The target is a DNA-binding transcriptional regulator of the MarR family: MSKSPPSLASAQAIAEVMMHIGHIADSMGYTQGLKPSQWTALRYFARANDSQRTVSAFADFHATTRGAASQMVEVLVTKELLTRVPVPEDRRVVQLHPTEKALALLEYDPLKDFAAVIAALPGPEQFQLADLLSRVLKGLLSQRA

The starting design is a 63-residue minibinder: MKVKLKAGMTIDEIIEEAKKEAKKAKSKEEIEELKKQIWESSEVDKGGDDYLFLDLAFAMLLN

Predicted complex (target, then binder):
């Protein structure tokens, strides 16, 4: 049988699987004394350029409130994984920089385990997956605009 | 190795220019440097979603 079902019903099943994959991947993030969201914050601040190393920029990236982002950053500062660095030109702006402790911890980032699952796919399928995921993400972002 | 970035470029336009320049690369290190150049440019909207698209595009170029 090669007849395709109506696209809406199939699309709902695909979306549900994608959401479940996300939940499973998050569960990998309860490790090294951190939660999944704390790993996400560490990755963000480690890779961001200086102008994007702020609570506001992270809140936008994580699609959360500034208050929730601030609370998360405070936890990471208390754990000595981020440091606050005021910007001399604008003392209202505070940048968050990863510490050496954070950089060492990121060598054990659980995202690597998820990436290993993807890496087991044949190379052409990884290219196809990257393209399809990019198109789905763009569609979701355009709906939120 | 440089990508000329202009104000108002979309992330898709930036990635397309990056792909053109990456074809000239003689090593993976040159492609990594190109990514760093684009990421650090103040003229690019570097919000979180743009980062994901850029990171994915460069991962595929390095593969």
């Amino acid at each position: 049988m090669s007849k395709s079902p109506p696209s809406l019903a199939s699309a709902q099943a695909i979306a549900e699987v994608m959401m479940h994959i996300g939940h499973i991947a998050d569960s990998m993030g309860y490790t090294q004394g951190l939660k999944p969201s704390q790993w996400t914050a560490l990755r963000y601040f480690a890779r961001a350029n200086d102008s994007q190393r702020t609570v506001s920029a992270f809140a936008d990236f994580h699609a959360t409130t500034r208050g929730a982002a601030s609370q998360m950053v405070e936890v990471l500062v208390t754990k000595e994984l981020l440091t606050r660095v005021p910007v001399p030109e604008d003392r209202r702006v505070v940048q968050l920089h990863p510490t050496e402790k954070a950089l060492a911890l990121l060598e054990y980032d659980p995202l690597k385990d998820f990436a290993a699952v993807i890496a087991a796919l044949p190379g052409p399928e990884q290219f196809q997956l990257a393209d399809l995921l990019s198109r789905v993400l763009k569609g979701l972002l355009s709906q939120r605009a | 190795m440089k990508v000329k970035l202009k104000a108002g470029m979309t992330i898709d336009e930036i990635i397309e220019e990056a792909k053109k320049e990456a074809k000239k690369a003689k090593s993976k290190e040159e492609i990594e440097e190109l990514k760093k150049q684009i990421w650090e440019s103040s003229e690019v909207d570097k919000g979180g979603d743009d980062y994901l698209f850029l990171d994915l595009a460069f991962a595929m170029l390095l593969n």

The site has two parts. Along a target helix running through F127, A130, S134, L137, K138 and L141, the binder lays D49, F53, L56 and M60 of its third helix, while its D12 forms a salt bridge with K138. Around target R47 and the loop residue N49, the contacts come from binder W39, K46 and Y51. All structures and binding effects described here are computed predictions, not measurements.

The first variant changes G to F at position 48, in helix 3, where the glycine only grazes target F61. It comes out level with the starting design in the prediction, so that design remains the parent. The ring lies against target Y44, R47, A48 and F61, and binder K46 gains a backbone hydrogen bond to target Q52, yet these additions bring no evident benefit.

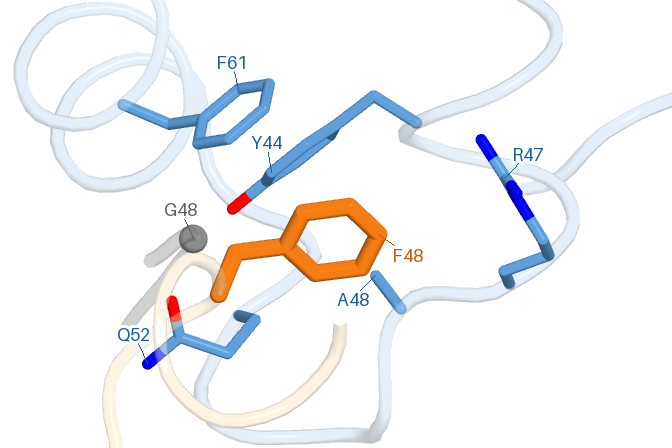
G to F at position 48, with the old residue gray, the new one orange, and target Y44, R47, A48, Q52 and F61 blue. These views use one predicted model apiece and draw its polar contacts as dashes; the text counts only contacts that most of the models share.

L to Y at position 52 replaces a helix 3 leucine that rests on target F61. The prediction hardly moves, and the parent stays. The tyrosine meets target L137 instead, and binder W39 loses its hydrogen bond to the target R47 backbone. One hydrophobic contact may simply substitute for another.

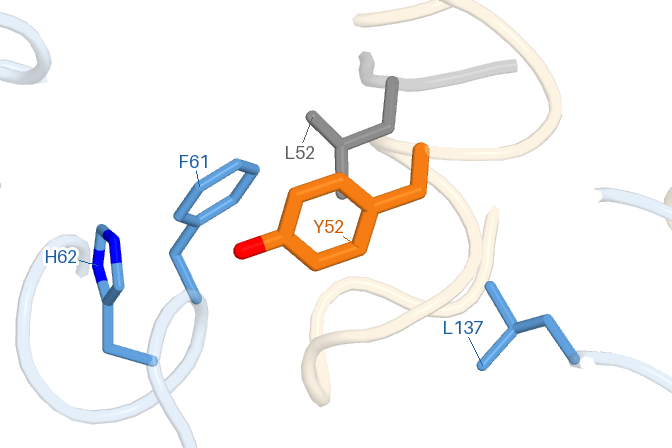
L to Y at position 52, with target F61, H62 and L137.

Three mutations come together: E to T at position 40, L to H at 56 and M to W at 60. The glutamate brushes target N49, the leucine contacts A130, and the methionine covers F127 and A130. This variant comes out behind. It has no reliable pose, so crowding or misplaced polarity near target A130 is only a possible cause.

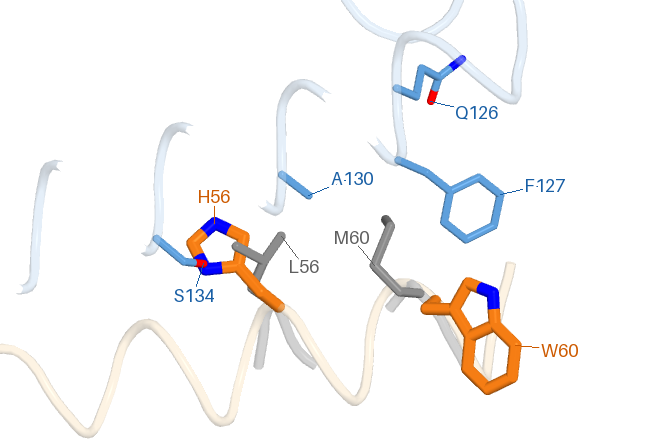
M to W at position 60 and L to H at 56, laid onto the parent's pose, with target Q126, F127, A130 and S134.

D to A at position 49 removes an acidic side chain that leans on target L141. The result is about even, and the mutation is not kept. Alanine scarcely reaches target L137 and L141, and the bond from binder W39 to the target R47 backbone goes. The aspartate seems to contribute little in this parent.

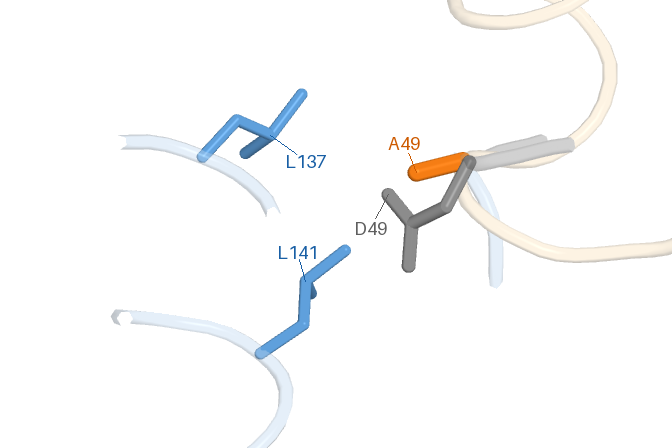
D to A at position 49, with target L137 and L141.

Another variant combines D to W at position 12, K to L at 46 and L to N at 56, whose original residues contact target K138, N49 and A130, respectively. The prediction puts it behind the parent. Its placement is uncertain. Removing a salt bridge and making a hydrophobic contact polar could both cost something, but the effects cannot be separated.

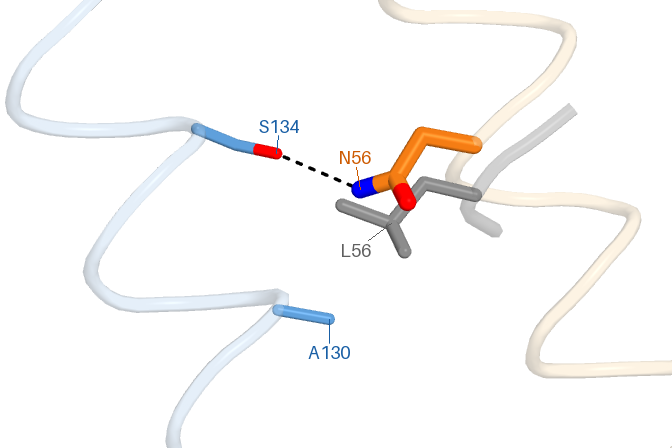
L to N at position 56, with target A130 and S134.

S to E at position 42 alters the loop between helices 2 and 3, where the serine has no consistent target contact. This variant comes out ahead and becomes the parent. The glutamate only skims target N49, but new hydrogen bonds join the binder's V44 backbone to target N49, its D45 to target Q52, and its K46 backbone to target R47. Binder W39 gives up its bond to R47, and binder L52 leaves target F61. The gain probably comes from reseating the loop as a whole.

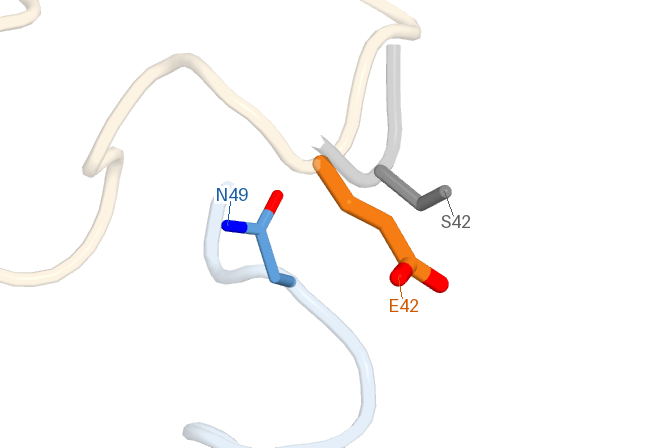
S to E at position 42, with the old binder laid onto the new pose beside target N49.

W to E at position 39 replaces a helix 2 tryptophan that now lightly touches target R47. It falls behind in the prediction. The glutamate barely reaches target N49. Binder D55 gains a salt bridge with target R47 and binder S41 a backbone bond to N49, but the backbone bonds from binder V44, K46 and G47 disappear, apparently a poor trade.

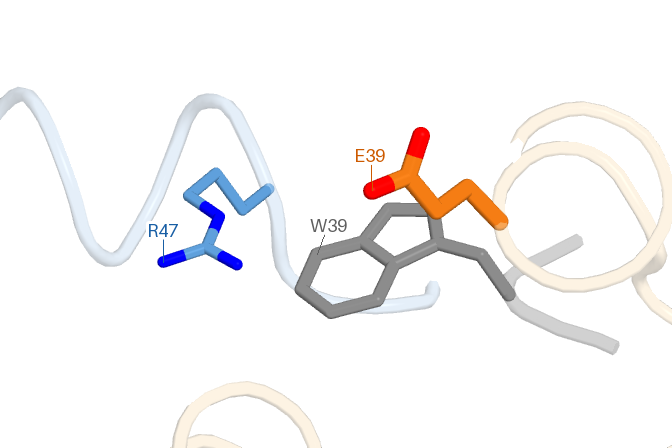
W to E at position 39, with target R47.

Helix 3 then takes D to L at position 49, F to M at 53 and M to I at 60. In the parent, the aspartate touches target L141 and pairs with R144, the phenylalanine spans target S134, L137, K138 and L141, and the methionine meets target F127, A130 and D131. The variant lands far behind. No dependable pose emerges, perhaps because packing changes along the whole helix just as a salt bridge is removed.

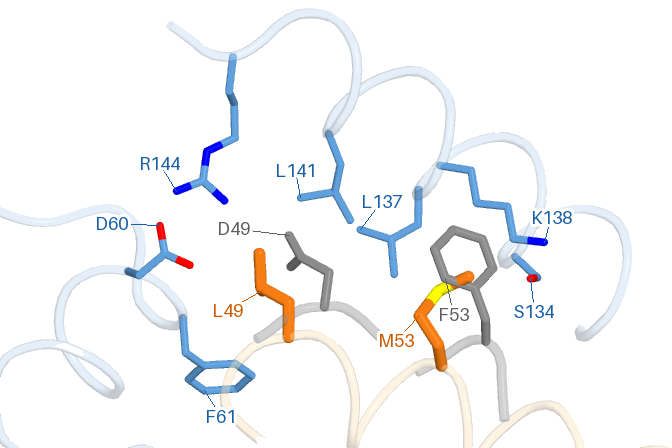
F to M at position 53 and D to L at 49, with target residues including S134, L137, K138, L141 and R144.

K to L at position 46 changes a loop lysine that hydrogen-bonds to target N49, lies against target R47 and bonds to it through the backbone. The prediction favors the parent. Leucine makes only glancing contact with target N49 and Q52. Binder W39 and L52 recover their starting contacts with target R47 and F61, but binder V44 and G47 lose their backbone bonds and binder D49 its salt bridge. The lysine's polar tip likely helps seat the loop.

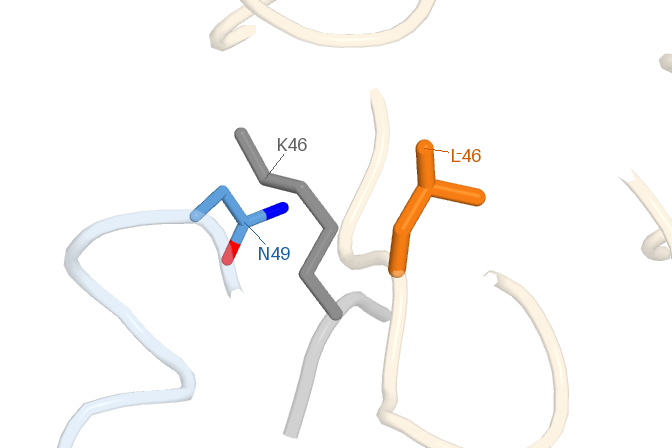
K to L at position 46, with the old binder laid onto the new pose beside target N49.

F to I at position 53 exchanges the ring lying across target S134, L137, K138 and L141 for a beta-branched side chain. This one comes out behind. Isoleucine retains only K138, although binder K46 adds packing against target N49. Its shape probably keeps it from reaching the hydrophobic surface at target L137.

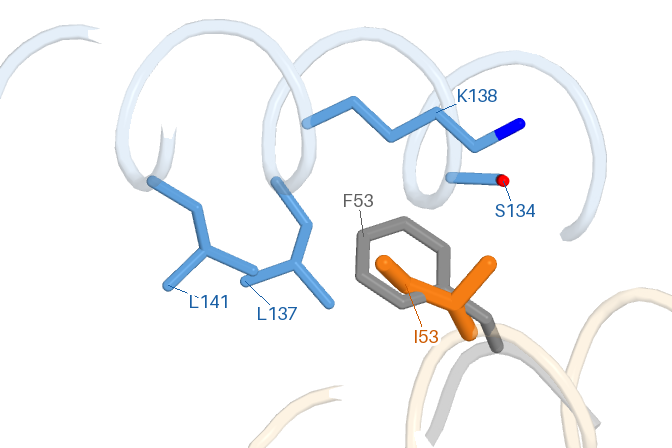
F to I at position 53, with target S134, L137, K138 and L141.

G to F at position 47 adds a ring to a loop residue whose backbone hydrogen-bonds to target Q52. The variant trails by a wide margin. It cannot be placed with confidence, and one plausible reading is that the loop has no room for so much bulk.

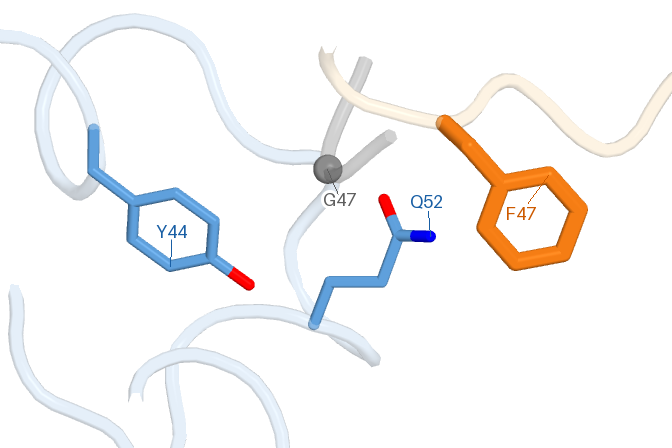
G to F at position 47, laid onto the parent's pose, with target Y44 and Q52.

The next variant joins W to E at position 39, G to T at 47 and F to L at 53. These affect the light contact with target R47, the backbone bond to target Q52 and the packing from target S134 to L141. It comes out ahead, and all three pass into the new parent.

Binder E39 now forms a salt bridge with target R47, binder T47 grazes Q52, and binder L53 holds both L137 and K138. The binder's S41 backbone and E42 bond to target N49, and E42 also to the target D50 backbone. Lost are the backbone bonds from binder V44 to N49 and binder K46 to R47, along with binder L52's contact with L137. Since E39 alone falls behind, its value seems to depend on its companions, and no single mutation can take the credit.

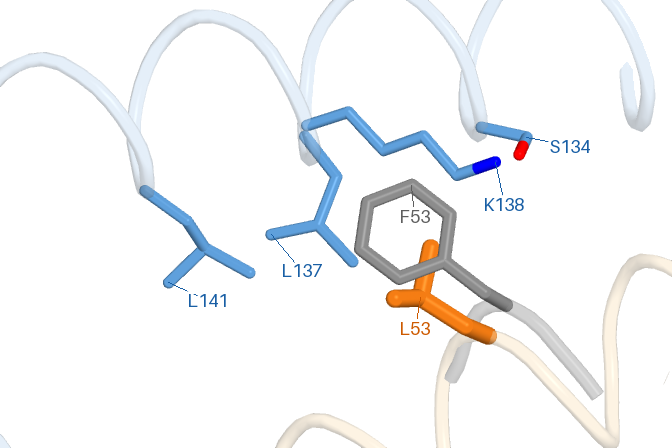
F to L at position 53, with target S134, L137, K138 and L141.

D to P at position 49, L to F at 53 and D to F at 55 all lie in helix 3. The aspartates pair with target R144 and R47, respectively, and the leucine sits against target L137 and K138. The prediction places this variant far behind. With no trustworthy pose the cause stays open, though both salt bridges are forfeited and proline may disturb the helix.

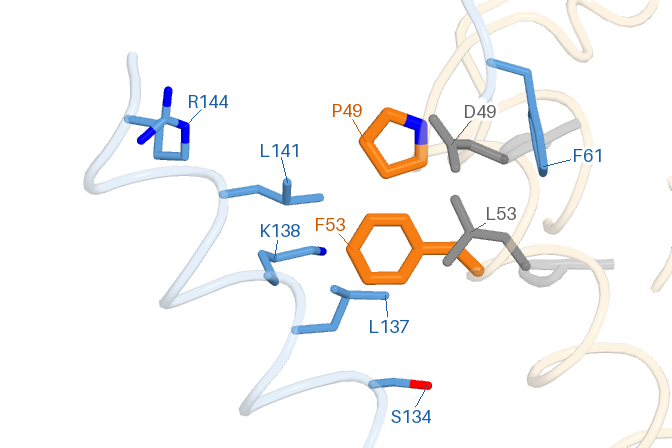
L to F at position 53 and D to P at 49, with target F61, S134, L137, K138, L141 and R144.

D to Q at position 12 neutralizes the helix 1 partner of target K138. It comes out far behind the parent. Glutamine hardly touches the lysine. Farther away, binder E42 loses its bond to target N49, and binder D45 its bond to target S51 and packing on Q52. New contacts from binder T47 to Q52 and binder L53 to target S134 do not compensate, suggesting that the charge pair helps position the whole binder.

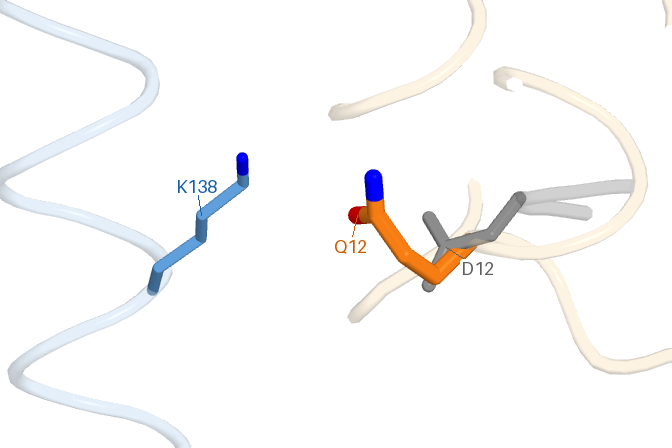
D to Q at position 12, with target K138.

Y to M at position 51 replaces a helix 3 tyrosine that lies against target R47 and hydrogen-bonds to its backbone. The variant moves ahead in the prediction and becomes the parent. Methionine keeps the packing without the hydrogen bond. A flexible chain may fit the arginine's aliphatic stem better, but the contacts alone do not explain the gain.

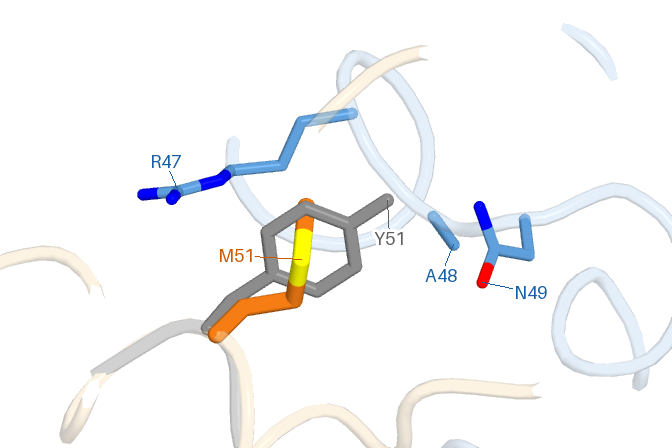
Y to M at position 51, with target R47, A48 and N49.

K to G at position 46, M to W at 51 and L to Y at 56 are tried together. The lysine bonds to target N49, the methionine rests on target R47, and the leucine nestles among target A130, L133 and S134. The combination drops far behind. No convincing pose results, and either a looser loop or the larger rings could be responsible.

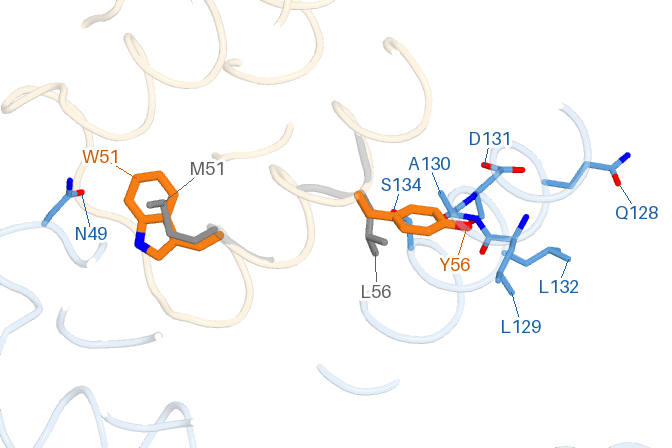
L to Y at position 56 and M to W at 51, laid onto the parent's pose, with target residues including N49, A130, D131 and S134.

The best design overall carries E39, E42, T47, M51 and L53, and comes out far ahead of the start, with a confidently predicted interface: MKVKLKAGMTIDEIIEEAKKEAKKAKSKEEIEELKKQIEESEEVDKTGDDMLLLDLAFAMLLN

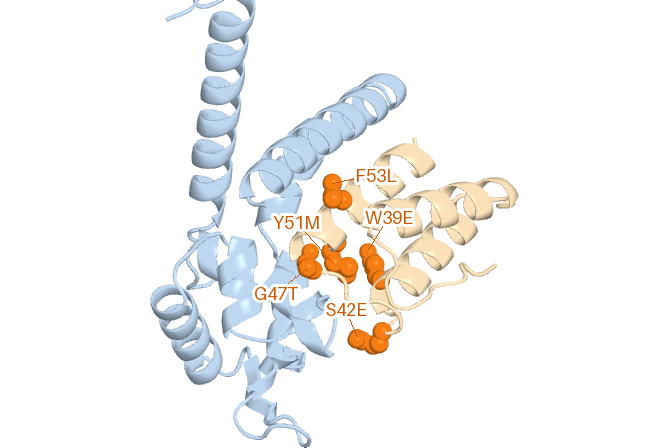
The whole final complex, with the target pale blue, the binder pale orange, and side chains that differ from the start as orange spheres.

Against this target, the predictions favor a hydrophobic helix face bordered by acidic residues. On that face, binder L52 meets target F61, while binder L53, L56 and M60 follow the target helix from K138 back to F127. Methionine is preferred to tyrosine at position 51, against target R47. Among the acids, binder D12 opposite target K138 has the clearest support. Binder E39 and D55 pair with target R47, and binder D49 with target R144, though E39 is favored only in combination and position 49 tolerates alanine in the starting design.

The predictions also favor a polar loop, with binder S41, E42, D45 and K46 hydrogen-bonding along target N49 to Q52, even though E42 sits close to the like charge of target D50. Single mutations argue against neutralizing position 12, or placing leucine at 46, a bulky ring at 47 or isoleucine at 53. Replacing L56 or M60 also looks unpromising, but that evidence comes only from combined mutations.